# A minibinder against a SnoaL-like protein

The binder covers a mixed surface on a SnoaL-like domain-containing protein from Actinomycetes: a charged patch rich in arginine and aspartate, the side of a neighboring helix, and a loop bearing aromatic side chains. All structures and changes in binding described here come from computation, not measurement.

Target sequence: MTAEPASLAAREAVRDTLAAYTHAGDRYRLDDLAALFTEDGVLEIRGREPARGRAAIVAALTAPGGESRTTRFFVRHFVTNVWFEELTVDVARVASYFAVLTPSGLDHWGRYRDELVPVGDRWLFRHRRVTVDAAAPDSSVPAELLR

Starting binder, 94 residues: KRKFNDDDDDDNVEDEGYTQEELFERLERIERKAERLVKRGMTEEEYLKIVRQMHRLGYLFSENIDDPEILDKAERRIERFLENFERDYEKQLQ

Here is the predicted structure of the unmutated complex.
Amino acid sequence: MTAEPASLAAREAVRDTLAAYTHAGDRYRLDDLAALFTEDGVLEIRGREPARGRAAIVAALTAPGGESRTTRFFVRHFVTNVWFEELTVDVARVASYFAVLTPSGLDHWGRYRDELVPVGDRWLFRHRRVTVDAAAPDSSVPAELLR
Amino acid sequence: KRKFNDDDDDDNVEDEGYTQEELFERLERIERKAERLVKRGMTEEEYLKIVRQMHRLGYLFSENIDDPEILDKAERRIERFLENFERDYEKQLQ
Repeated sequence: MTAEPASLAAREAVRDTLAAYTHAGDRYRLDDLAALFTEDGVLEIRGREPARGRAAIVAALTAPGGESRTTRFFVRHFVTNVWFEELTVDVARVASYFAVLTPSGLDHWGRYRDELVPVGDRWLFRHRRVTVDAAAPDSSVPAELLR
Repeated sequence: KRKFNDDDDDDNVEDEGYTQEELFERLERIERKAERLVKRGMTEEEYLKIVRQMHRLGYLFSENIDDPEILDKAERRIERFLENFERDYEKQLQ
């Protein structure tokens, strides 16, 4: 673990990227969401084929049976317990929890495991692994995404 | 000016500043685009673009409309559209 001044700036930039992902996703700004990944970045949702590259990531998030399949007007992702398991000048490895609320209440929850790399003034996802640990009985989350 | 136009991607417009009339006009425009695609056949990319636009529009309703009866009406219409559109696309694949 490094505690250098550049490390503090990197931590803040990584946290901004994690937050931007949730805001873009909840607002259905999927091109903005995909731009938070490197050009060859990977979104991996347990139970599905990994989506490699920005176009595949957008497709994975809009396809039937995907996490964004709900027809409810809003979804709110709450990301907590952001923990930097590794941070160097070249890579950040981050673990966090998420919970998704809909107007019906808590819908599903799980974990993110992230690898980010610096690109210009930002840190972008090279890999995000999404694991849905559980869902409410009335959730539209597909069964194959659950443990 | 910053309102919808036919060629806008779902990510390029503002989140606020839309009237109820504008949002329903957008909804109808997306429905008509989808109808044309169903008739002539569509690529997966075209299918997913319509789905993305409709979900983005659902968010815009929630951001700009306070009346719960209007929101519920829009939600039911969008939900029915997405279910029917998915069925039409899946039939095309068979």

At the start, the binder's acidic N-terminal loop lies beside target Arg27, Arg29 and Asp31. Its helix 2 runs across target Tyr28 and Thr62, and its helix 3 rests on target Phe73. Each step mutates the running best and is compared with it.

## Around the target's aromatic loop

Step 1 changes tyrosine 59 to phenylalanine and glutamate 79 to arginine. With both in place, the binder is predicted to bind about as well as before. Binder residue 59, in helix 2, packs against target Arg27 with either ring, suggesting that the hydroxyl adds little. In helix 3, Glu79 has no steady contact, and Arg79 only grazes target Thr71. Neither mutation is kept.

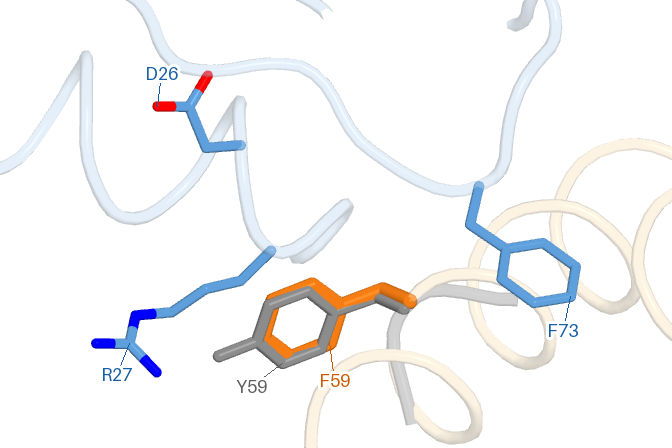
Tyrosine 59 to phenylalanine near target Asp26, Arg27 and Phe73, with the old side chain gray, the new one orange and target residues blue. Here and below, any dashes link polar atoms that lie close in one sampled model; the text goes by what most predictions agree on, which may be fewer bonds.

Step 2 changes isoleucine 78 to valine, and the modelled hold on the target is essentially unchanged. Both branched side chains pack against target Phe73 from helix 3, and binder Glu75 gains a hydrogen bond to that residue's backbone. The site seems to tolerate one less carbon, but Ile78 stays.

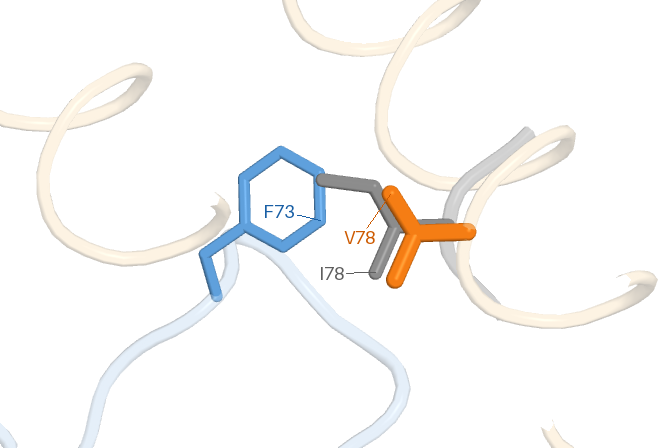
Isoleucine 78 to valine, beside target Phe73.

Step 3 changes glutamate 79 to asparagine, and predicted recognition of the target improves over the running best. Asn79 brushes target Thr71, where glutamate makes no lasting contact, and binder Leu71 now packs on target Phe74. A short, neutral amide may fit well against this loop, though such light contact explains the gain only in part. Asn79 is carried forward.

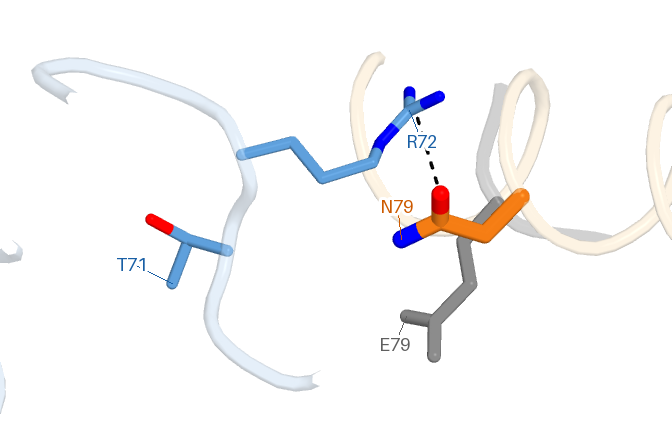
Glutamate 79 to asparagine, near target Thr71 and Arg72.

## Helix 2 and its surroundings

Step 4 changes valine 51 to isoleucine. With it in place, the binder is expected to bind much the same. Either side chain packs on target Thr62 from helix 2, and the extra carbon finds no new partner. The running best keeps Val51.

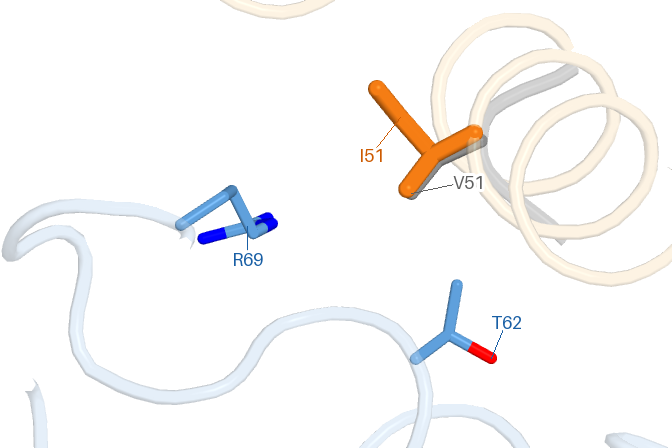
Valine 51 to isoleucine, with target Thr62 and Arg69.

Step 5 changes leucine 27 to methionine, leucine 48 to serine and proline 68 to glutamine. In this variant the computed hold is stronger. Binder positions 27, in helix 1, and 68, in helix 3, have no steady target contact before or after. In helix 2, Leu48 packs on target Ala59 and Thr62, whereas Ser48 hydrogen-bonds to Thr62.

Binder His55 also gains packing and a hydrogen bond to the backbone at target Ser68, while binder Lys1 comes near the like-charged target Arg29. The small serine may let the helix settle more closely, but this step cannot separate the mutations. All three are carried forward.

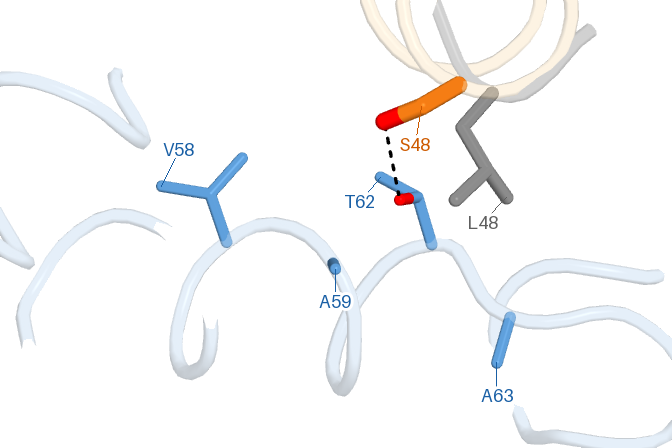
Leucine 48 to serine, facing target Val58, Ala59, Thr62 and Ala63.

Step 6 changes arginine 56 to aspartate, and predicted recognition is far poorer than in the running best. Binder Arg56 reaches from helix 2 to hydrogen-bond with the backbone of target Arg27 and pack on Tyr28 and Arg29. With aspartate, the binder cannot be placed with confidence. An acid might look well suited to sit beside Arg29, but arginine's reach and hydrogen-bond donors appear to outweigh the charge repulsion. Arg56 stays.

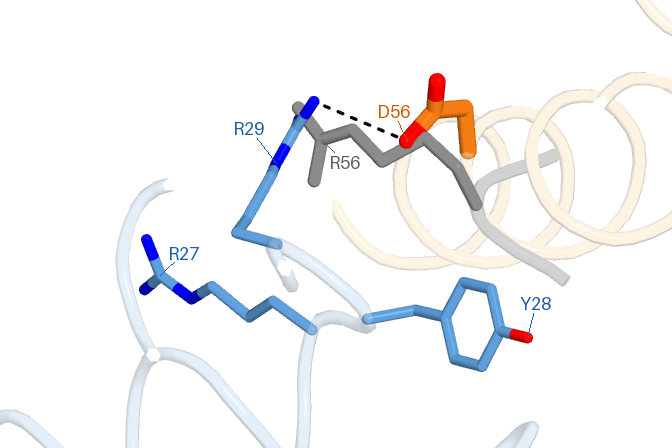
Arginine 56 to aspartate, beside target Arg27, Tyr28 and Arg29.

Step 7 changes arginine 52 to alanine and glutamate 75 to asparagine. With these in place, the binder is predicted to bind far worse. Binder Arg52 lies against target Tyr28, Leu30, Val58 and Thr62 and forms a salt bridge with Asp31, whereas alanine only skims Leu30 and Thr62. Binder Asn75 still packs on target Phe73, but lacks Glu75's salt bridge to Arg72 and hydrogen bond to the Phe73 backbone. Binder Asp11 also loses touch with target Arg29.

Both mutations remove a charge pair, so either could account for the loss, and both are dropped.

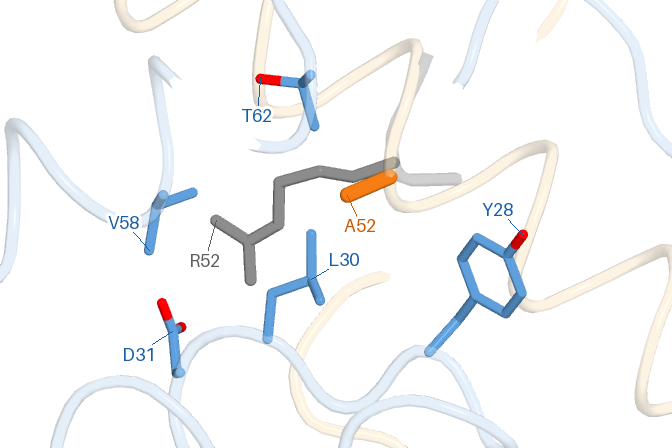
Arginine 52 to alanine, among target Tyr28, Leu30, Asp31, Val58 and Thr62.

Step 8 changes arginine 76 to lysine, and the predicted hold stays about level. This helix 3 position makes no steady target contact with either side chain, and the positive charge is conserved. Arg76 remains.

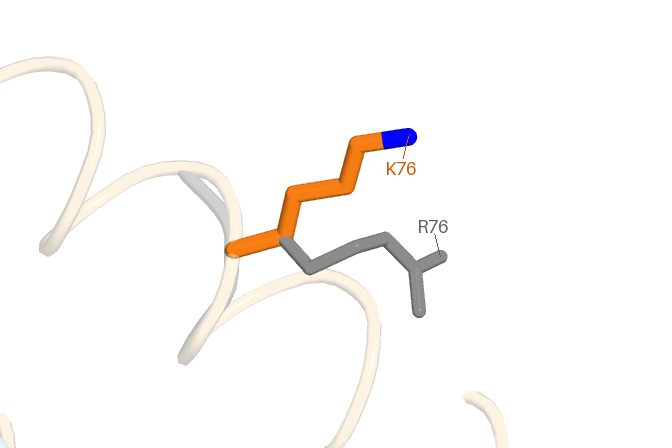
Arginine 76 to lysine, with no target residue near enough to draw.

## The acidic loop and the edges of the site

Step 9 changes aspartate 15 to glutamate, tyrosine 47 to leucine and glutamate 90 to arginine. Computed recognition falls far below that of the running best. In the binder's loop, Glu15 keeps the salt bridges to target Arg27 and Arg29. In helix 2, Leu47 packs on target Pro64, as tyrosine does. In helix 3, Arg90 gives up Glu90's packing on Pro64 and just reaches target Gly65 and Gly66.

Binder Val51 also leaves target Thr62, and binder Asp11 loses its hydrogen bond to the target's Leu30 backbone. A poorer fit around Pro64 is a possible cause, but no mutation is isolated and none is kept.

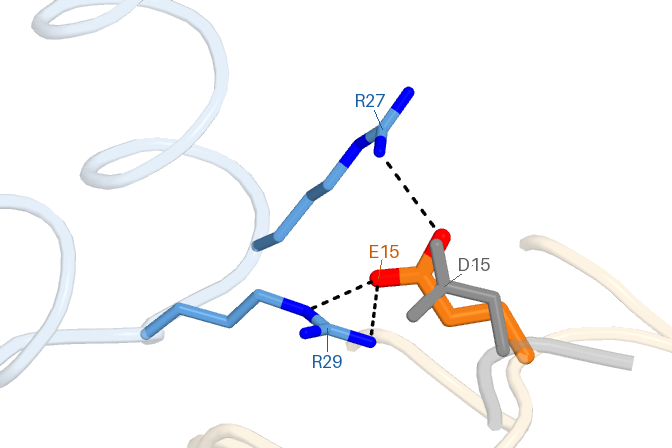
Aspartate 15 to glutamate, with target Arg27 and Arg29.

Step 10 changes aspartate 11 to valine, serine 62 to glutamate and leucine 71 to asparagine. With these in place, the binder is expected to bind much worse. Binder Asp11 packs on target Arg29 and Asp31 and hydrogen-bonds to the backbone from Leu30 to Asp32, despite the nearby acids. Valine, whose side chain cannot hydrogen-bond, keeps no steady contact.

Binder Ser62 and Leu71 both pack on target Phe73 and Phe74, but Glu62 retains only Phe74 and Asn71 neither. Some new packing appears elsewhere, while binder His55 loses its bond to target Ser68. Disturbing both the polar loop and the cover over the aromatic rings probably costs too much, and the set is dropped.

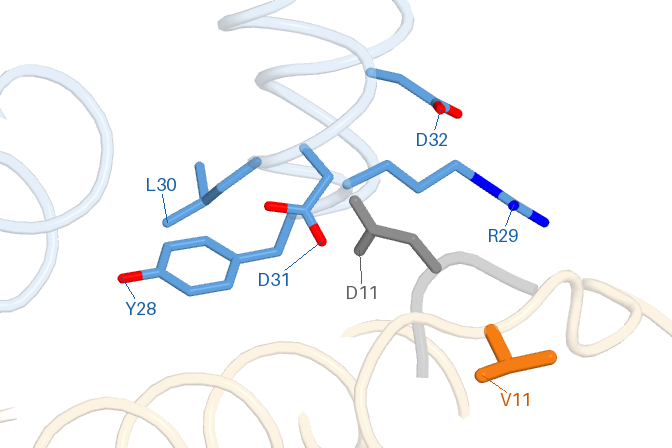
Aspartate 11 to valine, along target Tyr28, Arg29, Leu30, Asp31 and Asp32.

Step 11 changes valine 13 to aspartate, and the modelled hold is about the same. Binder residue 13 hydrogen-bonds to target Arg29 through its own backbone, which either amino acid can do, and the new carboxylate forms no salt bridge. Binder Lys1 moves away from Arg29, and Asp11 loses its bond to the target's Asp32 backbone. Val13 stays.

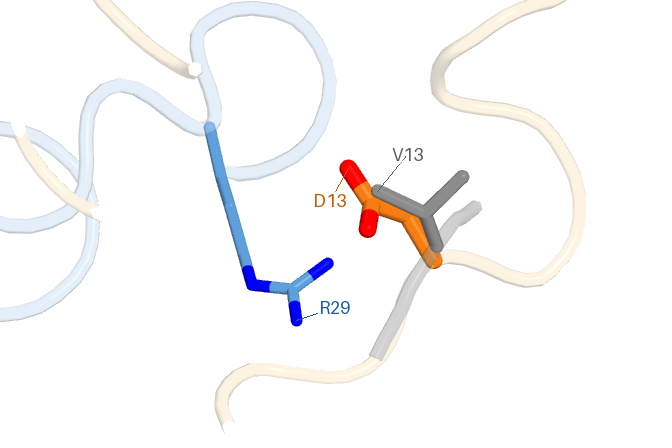
Valine 13 to aspartate, beside target Arg29.

## Along target Thr62 and Arg29

Step 12 changes serine 48 back to leucine and asparagine 79 to serine. Predicted recognition is poorer than in the running best. Binder Leu48 trades the hydrogen bond to target Thr62 for packing on Ala59, Thr62 and Ala63. In the running best, Asn79 now packs on target Thr70 and hydrogen-bonds to the Thr71 backbone; Ser79 keeps only the bond.

Binder Tyr47, Arg52 and His55 lose contacts with target Pro64, Thr62 and Ser68, respectively. This fits the idea that bulk at position 48 props the helix away, although Ser79 may share the blame. Neither mutation is kept.

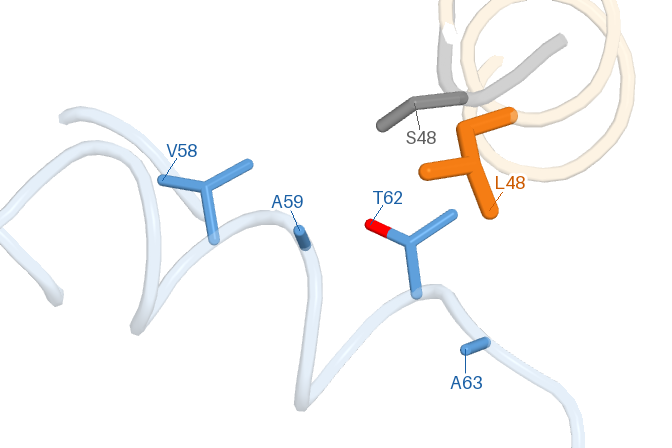
Serine 48 to leucine, facing target Val58, Ala59, Thr62 and Ala63.

Step 13 changes valine 13 to aspartate and valine 51 to isoleucine. With both in place, the binder is predicted to bind better. Binder Asp13 keeps its backbone hydrogen bond and now adds a salt bridge to target Arg29, while Ile51 packs on target Thr62 as valine does. Binder Lys1 leaves Arg29, and Asp11 loses contacts with target Arg29 and Leu30.

The salt bridge may contribute, yet Asp13 alone makes no clear difference, nor does Ile51 alone on an earlier running best. The gain belongs to the pair, and both are carried forward.

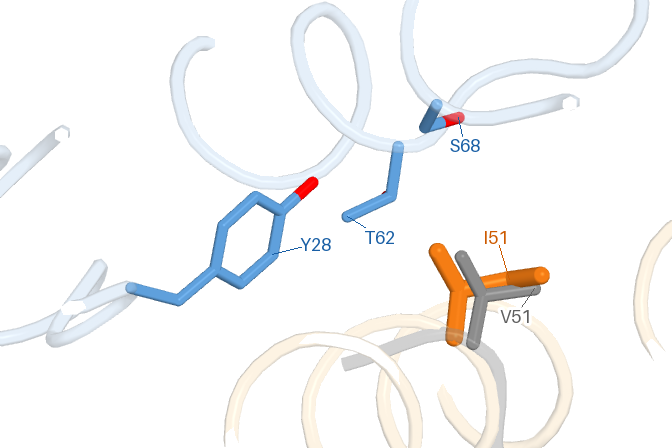
Valine 51 to isoleucine, with target Tyr28, Thr62 and Ser68.

## In and around the binder's helices

Step 14 changes arginine 56 to tryptophan and glutamate 86 to histidine. The computed hold is far weaker. In the running best, binder Arg56 bonds to the target's Arg27 backbone, while Glu86 in helix 3 packs on target Pro64 and bonds to the Gly65 backbone. The variant yields no reliable placement. A rigid indole may be a poor substitute for arginine's flexible chain, echoing the aspartate result, but His86 could also be responsible. Both are dropped.

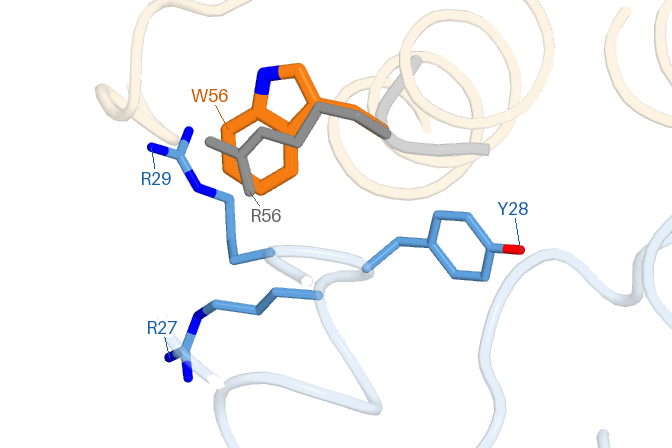
Arginine 56 to tryptophan, beside target Arg27, Tyr28 and Arg29.

Step 15 changes glutamine 20 to alanine, and predicted recognition roughly equals that of the running best. Neither side chain makes steady contact with the target from this position in helix 1. Gln20 remains.

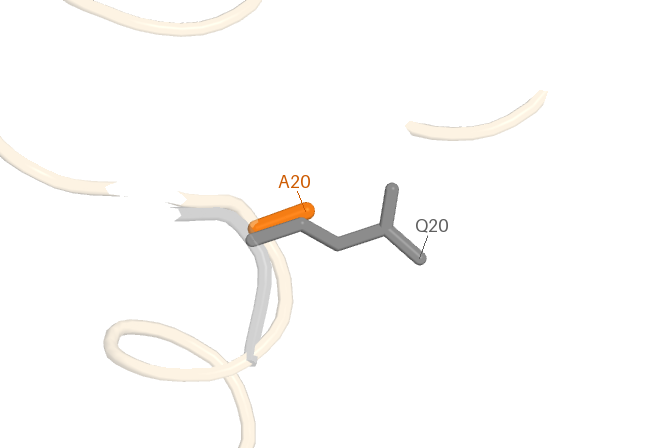
Glutamine 20 to alanine, with no target residue close enough to show.

Step 16 changes glutamine 53 to leucine. With it in place, the binder is expected to bind far worse. Binder Gln53 has no steady target contact, yet the leucine variant cannot be placed with confidence. The contacts do not explain this, although the position adjoins Arg52 in helix 2 and an indirect effect is possible. Gln53 stays.

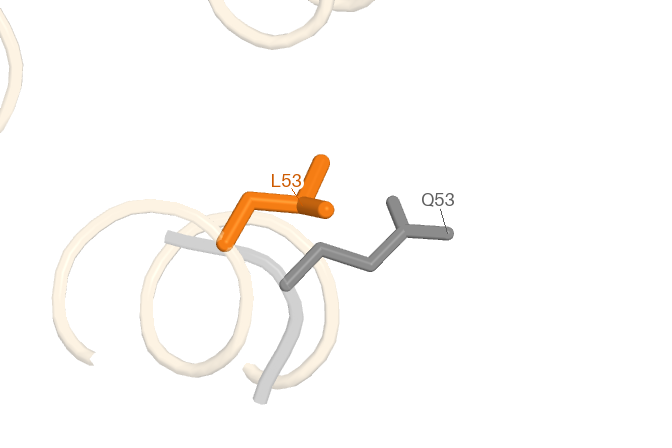
Glutamine 53 to leucine, with no target residue in drawing range.

## What the target wants

The best design comes from step 13 and differs from the start by Asp13, Met27, Ser48, Ile51, Gln68 and Asn79. It is predicted to bind far better than the starting binder, with a confidently modelled interface.

Best design: KRKFNDDDDDDNDEDEGYTQEELFERMERIERKAERLVKRGMTEEEYSKIIRQMHRLGYLFSENIDDQEILDKAERRINRFLENFERDYEKQLQ

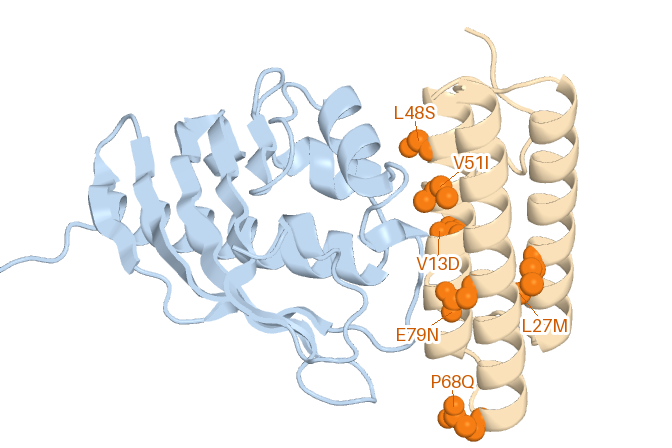
The whole final complex, with the target pale blue, the binder pale orange and side chains that differ from the start as orange spheres.

At the charged patch, the predictions favor long, basic side chains on helix 2: binder Arg56 to reach the target's Arg27 backbone and, with less direct evidence, Arg52 to span Tyr28 and Leu30 and pair with Asp31. Acids at binder positions 13 and 15 complement target Arg29, with 15 also reaching Arg27.

At target Thr62, they favor a small hydrogen-bonding residue at binder position 48, and isoleucine at 51 in company with Asp13. Binder His55 meets target Ser68, while Tyr47, Glu86 and Glu90 flank target Pro64. Around target Phe73, the favored design packs Phe61, Leu71 and Ile78, with valine tolerated at 78. Binder Glu75 pairs with target Arg72, and the neutral Asn79 bonds to the Thr71 backbone.

The predictions argue most directly against aspartate at binder position 56 and leucine at 53. On evidence from combined mutations only, they also discourage shortening Arg52 or Glu75, putting bulk at 48, replacing Asp11 with a nonpolar residue, making position 71 polar, and disturbing the side chains around target Pro64.